# Exploring an antibody interface on 4,4'-diapophytoene synthase

The surface this antibody covers is mostly helical, with a mix of charged, polar and hydrophobic side chains, and takes in the N-terminus and a loop. It belongs to 4,4'-diapophytoene synthase from Staphylococcus, and the sequence used may represent only one domain. All structures and binding effects described here come from computation, not measurement.

Target: MNQLERDYNHCHNIMKEHSKTFSYAFDFLDLKRKKAIWAIYAVCRIIDDSIDKYKDLEQLNGIARDLDVIYSDCDYIQAYQSDAAIMNALSNTLNTYSIPKKPFESLIQYVKEDLVLKEMKN

Starting Fv: VH: DVQLQESGPGLVKPSQSLSLTCSVTGYSITSGYPSSWIRQFPGNKLEWMGYIDYKGKKLFNPSLKSRFSITRDTSKNQFFLKLNSVTTEDTATYYCTRLSRRLSALDFWGQGTSVTVSS VL: DIQLTQTTSSLSASLGDRVTISCRASQDVNLYLNWYQQKPDGTVKLLIYYDDLLYSGVPSRFTASGSGRDYSLAISNLEQEDIATYFCQQNYDDPQTFGGGTKLEIK

Folding the sequences together gives this model.
């Protein structure tokens, strides 16, 4: 099986494991749109998981750096600091759709601020 | 500038081994692009022979059984084909190619080198 | 192995024409279908990848479409430089496989 197809299946599994109802909402879309949604969801999910799994700011910074690489039109994928399958799938999705980077950046910033607030309460 | 270039002998005798070199410039063969061999038979049929990925993992066409191998020299930025026990049916033009994972396609090809297997 | 069938092996057309080249897979390839151009000198170049996406530097008169098992390449406003053999290729499952090619000639 093609590596990119395995990467998209990884994204799809992340979405199914966290919301079967949400996953079913997109089943009627064409295949390219479904795959794009799987990749976008998976990126958002690993950003959100940084709050829930006691991971430090290094994981968030790794995701941010990988997004910078993908949005720079760089074809190199060798040194991802986060989930390579998710990042490969998103990189392919960007060949088809103009998905803005800023919503991902805003979510990362929100999660970083939440982590700082939790540390201050301690 | 990305460039792949095949080199090797154009004539090989039956039962011998075929060895070809692909010399790569413009990117590193360890930089996330699997390195592939494709051959084209007389009559235009193309056959994917296999690849070696950037980590050194290999995958070969089952049709070649154990006769085919790919190796590389990362210090010279080269990868190699070896095909054992050749017959006249291995007469073809051999191409080295690069697989782009982001495109899921062979985005750069060498010029091709003609190999004839004949007595 | 996934077989790709290009039923037209040779096609003759005039400058300025529009032609369509078909490729049918023996099973679904989930959009992992690419198109390559091989010039008479043997040079091979990627034209279309992932069903219908135009590779960088390829003229917009090349278009493609497909789904499941059925894919096509269209060339509009044919030019002399389009004399070539066109191959589809699937990269959904190993081994990767190619269609038999369609040779395009200009009358």
């Amino acid at each position: 099986m093609n590596q990119l197809e395995r990467d998209y299946n990884h994204c799809h599994n992340i979405m199914k494991e966290h919301s079967k109802t949400f996953s079913y909402a997109f089943d009627f879309l064409d295949l390219k749109r479904k795959k794009a949604i799987w990749a976008i969801y998976a990126v958002c999910r690993i950003i959100d998981d940084s709050i829930d799994k006691y991971k430090d700011l290094e994981q968030l910074n790794g995701i941010a750096r990988d997004l910078d690489v993908i949005y720079s039109d760089c074809d190199y994928i060798q040194a991802y600091q986060s989930d390579a399958a998710i990042m490969n799938a998103l990189s392919n999705t960007l060949n088809t759709y103009s998905i803005p980077k800023k919503p991902f950046e805003s979510l990362i910033q929100y999660v970083k601020e939440d982590l700082v607030l939790k540390e201050m309460k301690n | 500038d990305v460039q792949l270039q095949e080199s090797g002998p154009g004539l090989v005798k039956p039962s011998q081994s075929l060895s070809l070199t692909c010399s790569v410039t413009g990117y590193s063969i360890t930089s996330g692009y699997p390195s592939s061999w494709i051959r084209q038979f007389p009559g235009n049929k193309l056959e994917w022979m296999g690849y070696i990925d950037y980590k050194g993992k290999k995958l070969f066409n089952p049709s070649l059984k154990s006769r085919f191998s790919i190796t590389r020299d990362t210090s010279k930025n080269q990868f190699f084909l070896k095909l054992n026990s050749v017959t006249t049916e291995d007469t073809a033009t051999y191409y080295c190619t690069r697989l782009s994972r982001r495109l899921s396609a062979l985005d750069f090809w060498g010029q091709g080198t003609s190999v004839t297997v004949s007595s | 192995d996934i077989q790709l069938t290009q039923t037209t092996s040779s096609l003759s057309a005039s400058l300025g024409d529009r032609v369509t080249i078909s490729c049918r897979a023996s099973q679904d390839v989930n959009l992992y279908l690419n198109w390559y151009q091989q010039k008479p000198d043997g040079t091979v170049k990627l034209l279309i990848y992932y069903d219908d996406l135009l590779y960088s530097g390829v003229p917009s008169r090349f278009t493609a479409s497909g789904s499941g098992r059925d894919y096509s390449l269209a060339i509009s406003n044919l030019e002399q430089e389009d004399i070539a053999t066109y191959f589809c290729q699937q990269n959904y499952d190993d081994p990767q496989t190619f269609g038999g090619g369609t040779k395009l000639e200009i009358k």

HC and LC mark residues of the antibody's heavy and light chains, numbered sequentially along each chain. Each candidate makes one change to the reference, the best design so far, which is initially the starting Fv.

## LC Y32->W

Q: In CDR-L1, LC Y32 packs against target N2, L4 and E5 and hydrogen-bonds to both the side chain and backbone of E5. What does tryptophan do here?

A: The candidate is predicted to bind more tightly and becomes the reference. LC W32 gives up the backbone bond but keeps the other contacts and also reaches target Y8. The larger ring probably covers more of this helix while still donating a hydrogen bond. Elsewhere, LC N30 gains a backbone bond to target K35, and HC R101 loses its salt bridge to target D7.

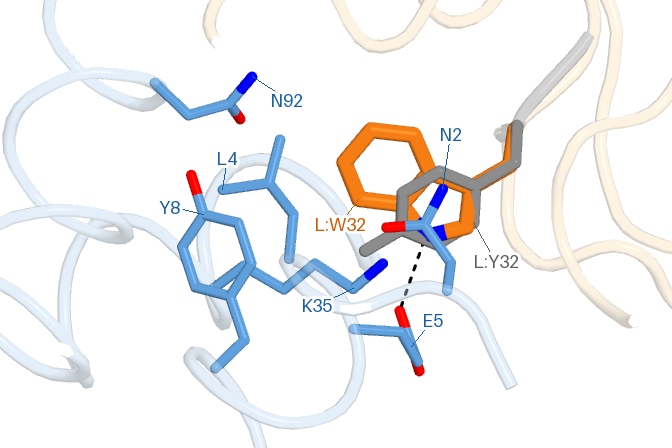
LC Y32->W beside target N2, L4, E5 and Y8, with the old side chain gray, the new one orange and target residues blue. Here and below, any dashes link polar atoms that lie close in one sampled model; the text goes by what most predictions agree on, which may be fewer bonds.

## LC L53->N

Q: LC L53, in CDR-L2, rests against target N95 and T96. How does a polar residue of similar size fare?

A: The modelled interface improves, and this candidate takes over as the reference. LC N53 hydrogen-bonds to target K32 and T96. These neighbors are polar, so an amide likely suits them better than leucine's hydrocarbon.

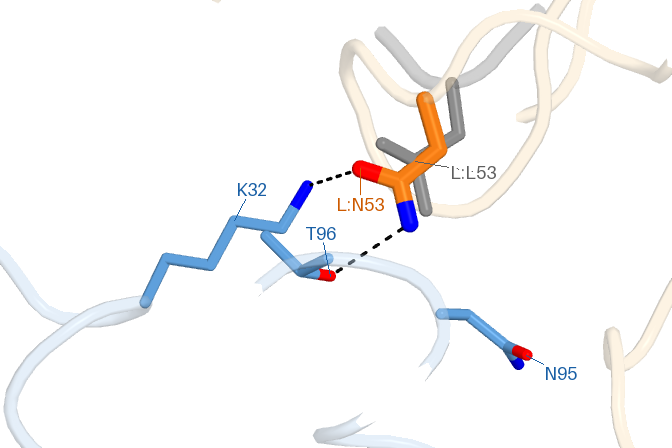
LC L53->N with target K32, N95 and T96.

## HC T30->V

Q: The backbone of HC T30, in CDR-H1, hydrogen-bonds to target Q78. What follows from swapping its hydroxyl for a methyl?

A: Predicted binding is about the same, so the reference stays. HC V30 has no lasting target contact, and HC S31 stops packing on target Y76. These contacts appear to contribute little.

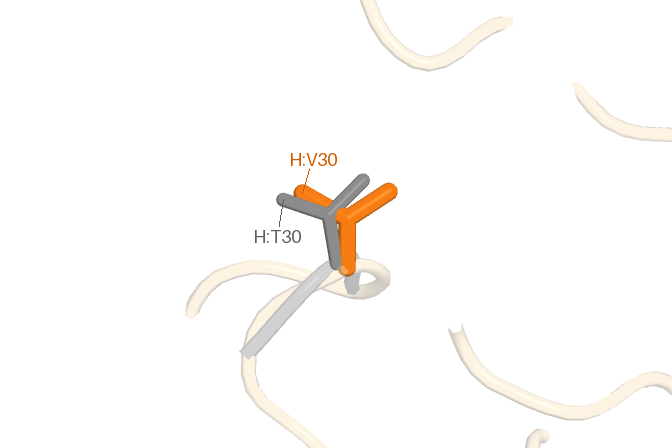
HC T30->V, with no target residue close enough to be drawn.

## HC Y54->L

Q: HC Y54, in CDR-H2, only grazes target Q78. Does leucine make a difference?

A: There is no clear predicted change, and the reference is kept. HC L54 packs on target Y76 while HC S31 loses its hold on that ring, so one contact may simply replace another.

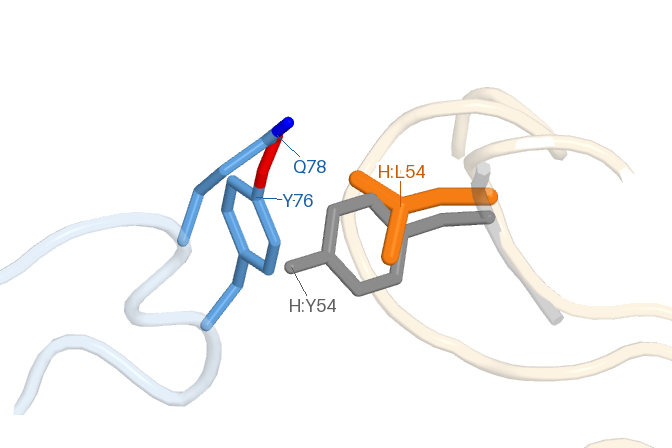
HC Y54->L near target Y76 and Q78.

## HC L103->V

Q: In CDR-H3, HC L103 makes only glancing contact with target N95. What if it is shortened to valine?

A: The candidate comes out level with the reference in the model and is not adopted. Valine likewise just brushes N95, suggesting a peripheral position. LC Y50 picks up packing on target N92, while HC S31 loses target Y76 and HC Y33 loses a hydrogen bond to target D75.

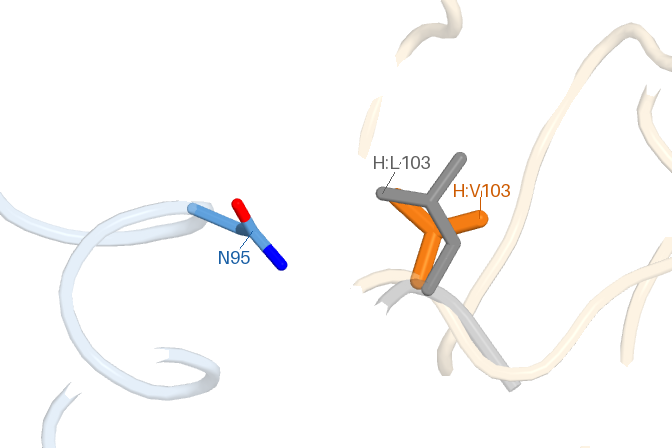
HC L103->V beside target N95.

## LC L31->F

Q: LC L31, in CDR-L1, lies against the target's own L31 and K32. How does an aromatic ring compare?

A: It brings a predicted loss, and leucine stays. LC F31 touches the same residues. Among other shifts, LC D51 gains a salt bridge to target K32, while the bonds from LC N30 to target K35 and from HC R102 to target S91 disappear. The rigid ring may disturb its surroundings, but the contacts give no clear explanation.

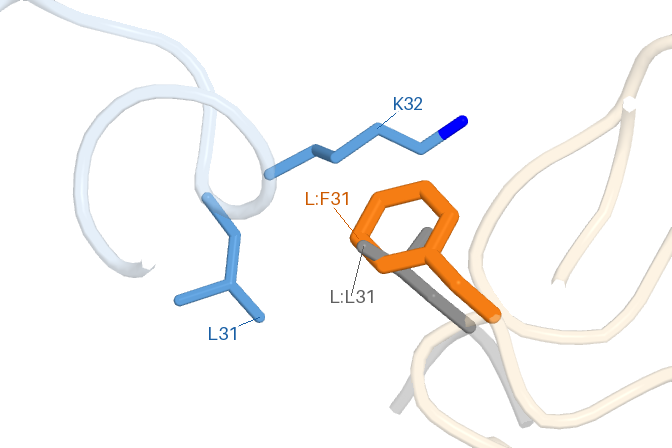
LC L31->F against target L31 and K32.

## LC N30->R

Q: LC N30, in CDR-L1, hydrogen-bonds to target E5 and, through its backbone, to target K35. What happens with a long, positive side chain?

A: The result is a predicted gain, making this candidate the new reference. LC R30 forms a salt bridge with target E5, packs on E5 and target L31, and retains the backbone bond. That seems to outweigh both the nearby positive charge of target K35 and a lost hydrogen bond between HC Y33 and target D75.

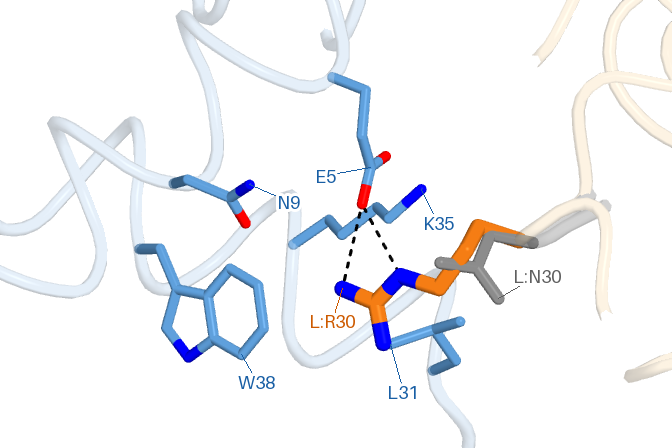
LC N30->R among target E5, L31 and K35.

## LC Y92->T

Q: In CDR-L3, LC Y92 packs on target M1 and E5, and its backbone bonds to that of target N2. What is the effect of threonine?

A: This candidate is predicted to bind more weakly and is set aside. The backbone bond survives, but the packing is gone, and LC R30 no longer lies against target L31. Threonine is probably too short to cover what the ring does.

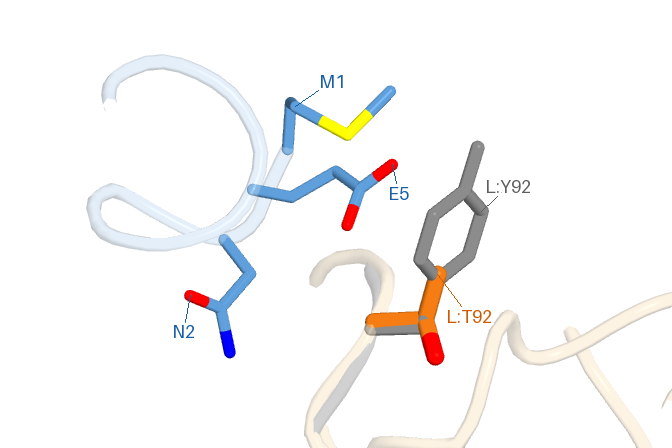
LC Y92->T with target M1, N2 and E5.

## LC W32->Y

Q: LC W32 packs on target N2, L4, E5 and Y8 and hydrogen-bonds to E5. How does the original tyrosine do in the present reference?

A: The modelled interface deteriorates sharply, so tryptophan remains. Tyrosine recovers its bond to the backbone of target E5 but misses target Y8. HC R102 also rearranges, trading its bond to target C74 for a salt bridge to target D75 and a bond to target N95. Both comparisons at LC position 32 suggest that reaching Y8 is worth more than the extra bond to E5.

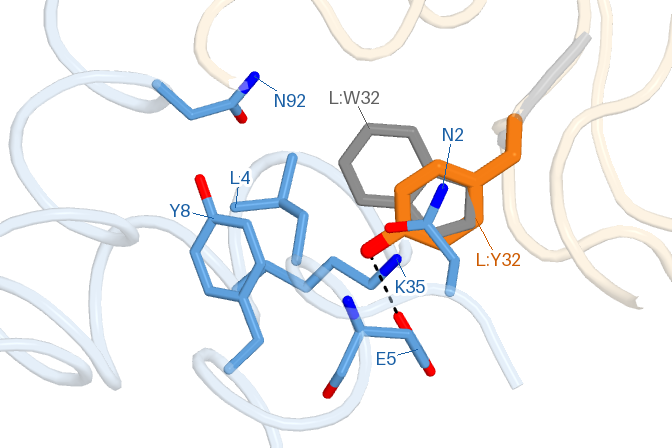
LC W32->Y beside target N2, L4, E5 and Y8.

## LC N53->Y

Q: LC N53 hydrogen-bonds to target K32 and T96. What comes of a larger residue that can also form hydrogen bonds?

A: A large loss is predicted, and the reference holds. LC Y53 packs on target N95 and T96 and bonds to T96, but not to K32. LC D51 gains a salt bridge to target K32, while HC R102 loses backbone-mediated bonds to target C74 and N95, though it makes another bond to N95. Leucine also lacks the K32 bond, so a compact residue linking K32 and T96 looks like the best fit.

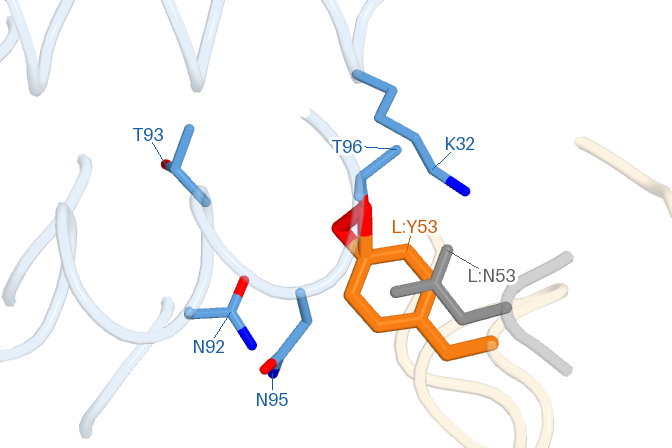
LC N53->Y near target K32, N95 and T96.

## HC R102->H

Q: HC R102, in CDR-H3, hydrogen-bonds to target S91 and the backbone of target C74, while its own backbone bonds to target N92 and N95. What does histidine change?

A: Predicted binding is essentially unchanged, and arginine is retained. HC H102 loses C74 but packs on and bonds to target S91 and N95, with the backbone bonds intact. LC Y50 and LC N53 add packing on target N92 and T96, respectively. A full positive charge seems unnecessary here.

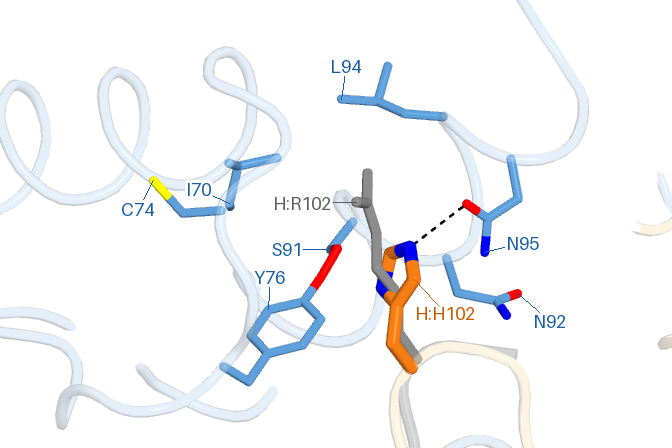
HC R102->H among target C74, S91, N92 and N95.

## LC D93->F

Q: LC D93, in CDR-L3, hydrogen-bonds to the backbone of target M1. How does a hydrophobic ring fare there?

A: The candidate is predicted to bind much more weakly and is dropped. LC F93 finds no stable contact, and new HC R102 contacts with target D75 and N95 do not compensate. Aspartate's carboxylate probably helps anchor the target's N-terminus, which phenylalanine's side chain cannot bond to.

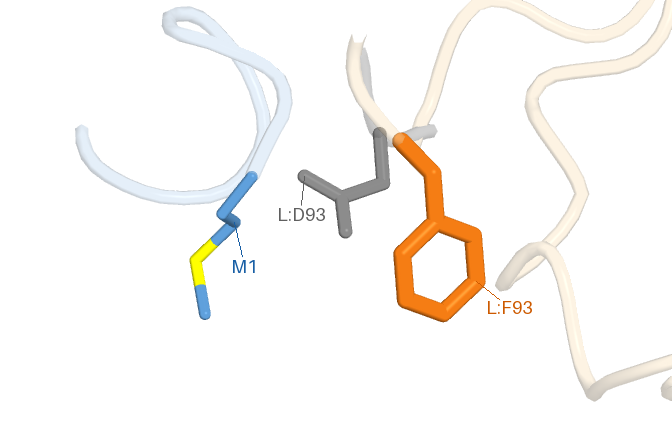
LC D93->F beside target M1.

## LC Y92->V

Q: LC Y92 covers target M1 and E5 and pairs backbones with target N2. What does a small, purely hydrophobic residue do?

A: The modelled interface deteriorates, leaving the reference in place. As with threonine, only the backbone bond remains, and LC R30 loses target L31. HC R102 also trades its bond to target C74 for one to target N95. Similar losses with a polar and a nonpolar replacement point to side-chain size as the likely cause.

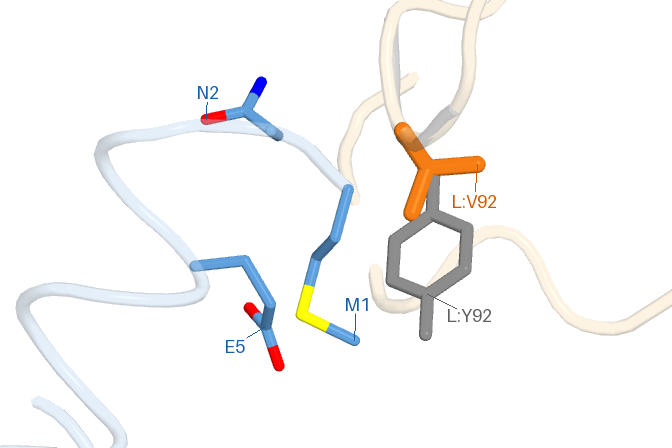
LC Y92->V with target M1, N2 and E5.

## HC L103->F

Q: HC L103 scarcely reaches target N95. What happens when it grows to phenylalanine?

A: Neither a gain nor a loss is evident in the prediction, so leucine stays. The ring packs on target N95, while HC R102 gains a bond to N95 and loses those to target S91 and N92. Taken with valine, this suggests a position that tolerates a range of hydrophobic sizes.

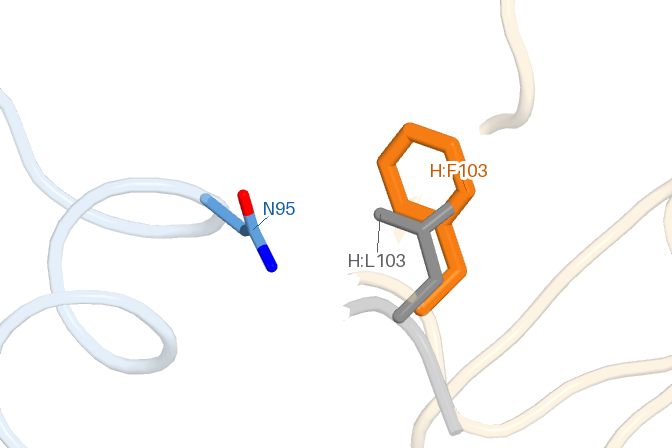
HC L103->F beside target N95.

## LC R30->G

Q: LC R30 forms a salt bridge with target E5 and packs on E5 and target L31, but sits close to the like charge of target K35. What if its side chain is removed?

A: Weaker binding is predicted, and the reference stands. LC G30 keeps only the backbone bond to target K35. Any relief from repulsion apparently fails to repay the lost salt bridge and packing.

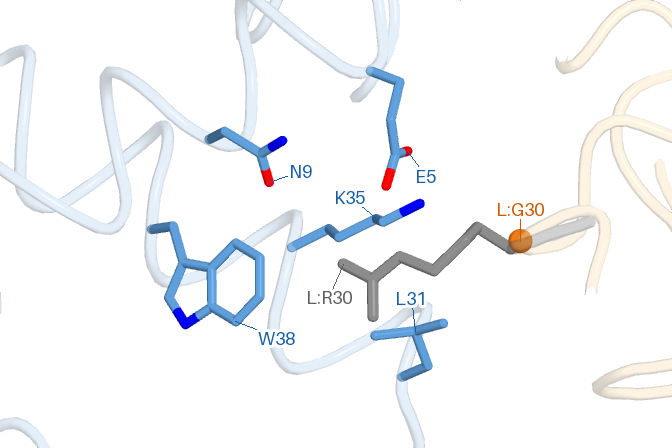
LC R30->G among target E5, L31 and K35.

## The final design

The best design carries LC Y32->W, LC L53->N and LC N30->R. It is predicted to bind much more tightly than the starting Fv, and its interface is modelled with confidence.

Final Fv: VH: DVQLQESGPGLVKPSQSLSLTCSVTGYSITSGYPSSWIRQFPGNKLEWMGYIDYKGKKLFNPSLKSRFSITRDTSKNQFFLKLNSVTTEDTATYYCTRLSRRLSALDFWGQGTSVTVSS VL: DIQLTQTTSSLSASLGDRVTISCRASQDVRLWLNWYQQKPDGTVKLLIYYDDNLYSGVPSRFTASGSGRDYSLAISNLEQEDIATYFCQQNYDDPQTFGGGTKLEIK

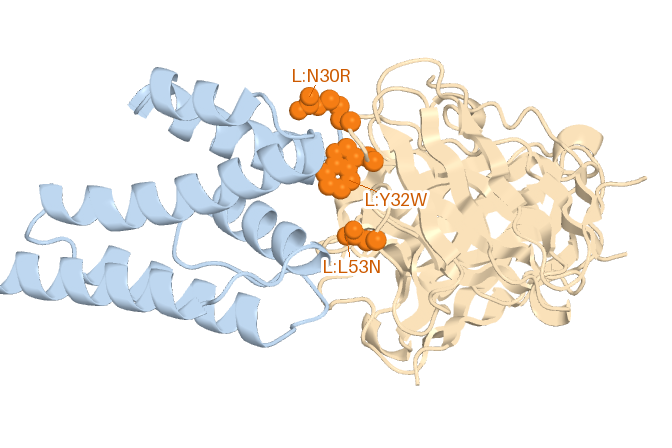
The final complex, with the target pale blue, the binder pale orange and side chains that differ from the start as orange spheres.

## What this target wants from a binder

The predictions favor a light chain that grips the target's N-terminus and first helix. That means tryptophan at LC 32 to reach target Y8, arginine at LC 30 to pair with target E5, a large side chain such as tyrosine at LC 92 over target M1 and E5, and aspartate at LC 93 for the M1 backbone. Around target K32, they favor leucine at LC 31 and a compact amide at LC 53 that also reaches target T96. LC Y50 and LC D52 contact K32 too, though neither is varied here.

The heavy chain meets target D75 and Y76 through HC Y33, and target S91, N92 and N95 through HC 102, where arginine and histidine do about equally well. The changes tried at HC 30, 54 and 103 have little predicted effect. The predictions argue against shrinking LC 30, 32 or 92, and against bulky aromatic rings at LC 31, 53 or 93.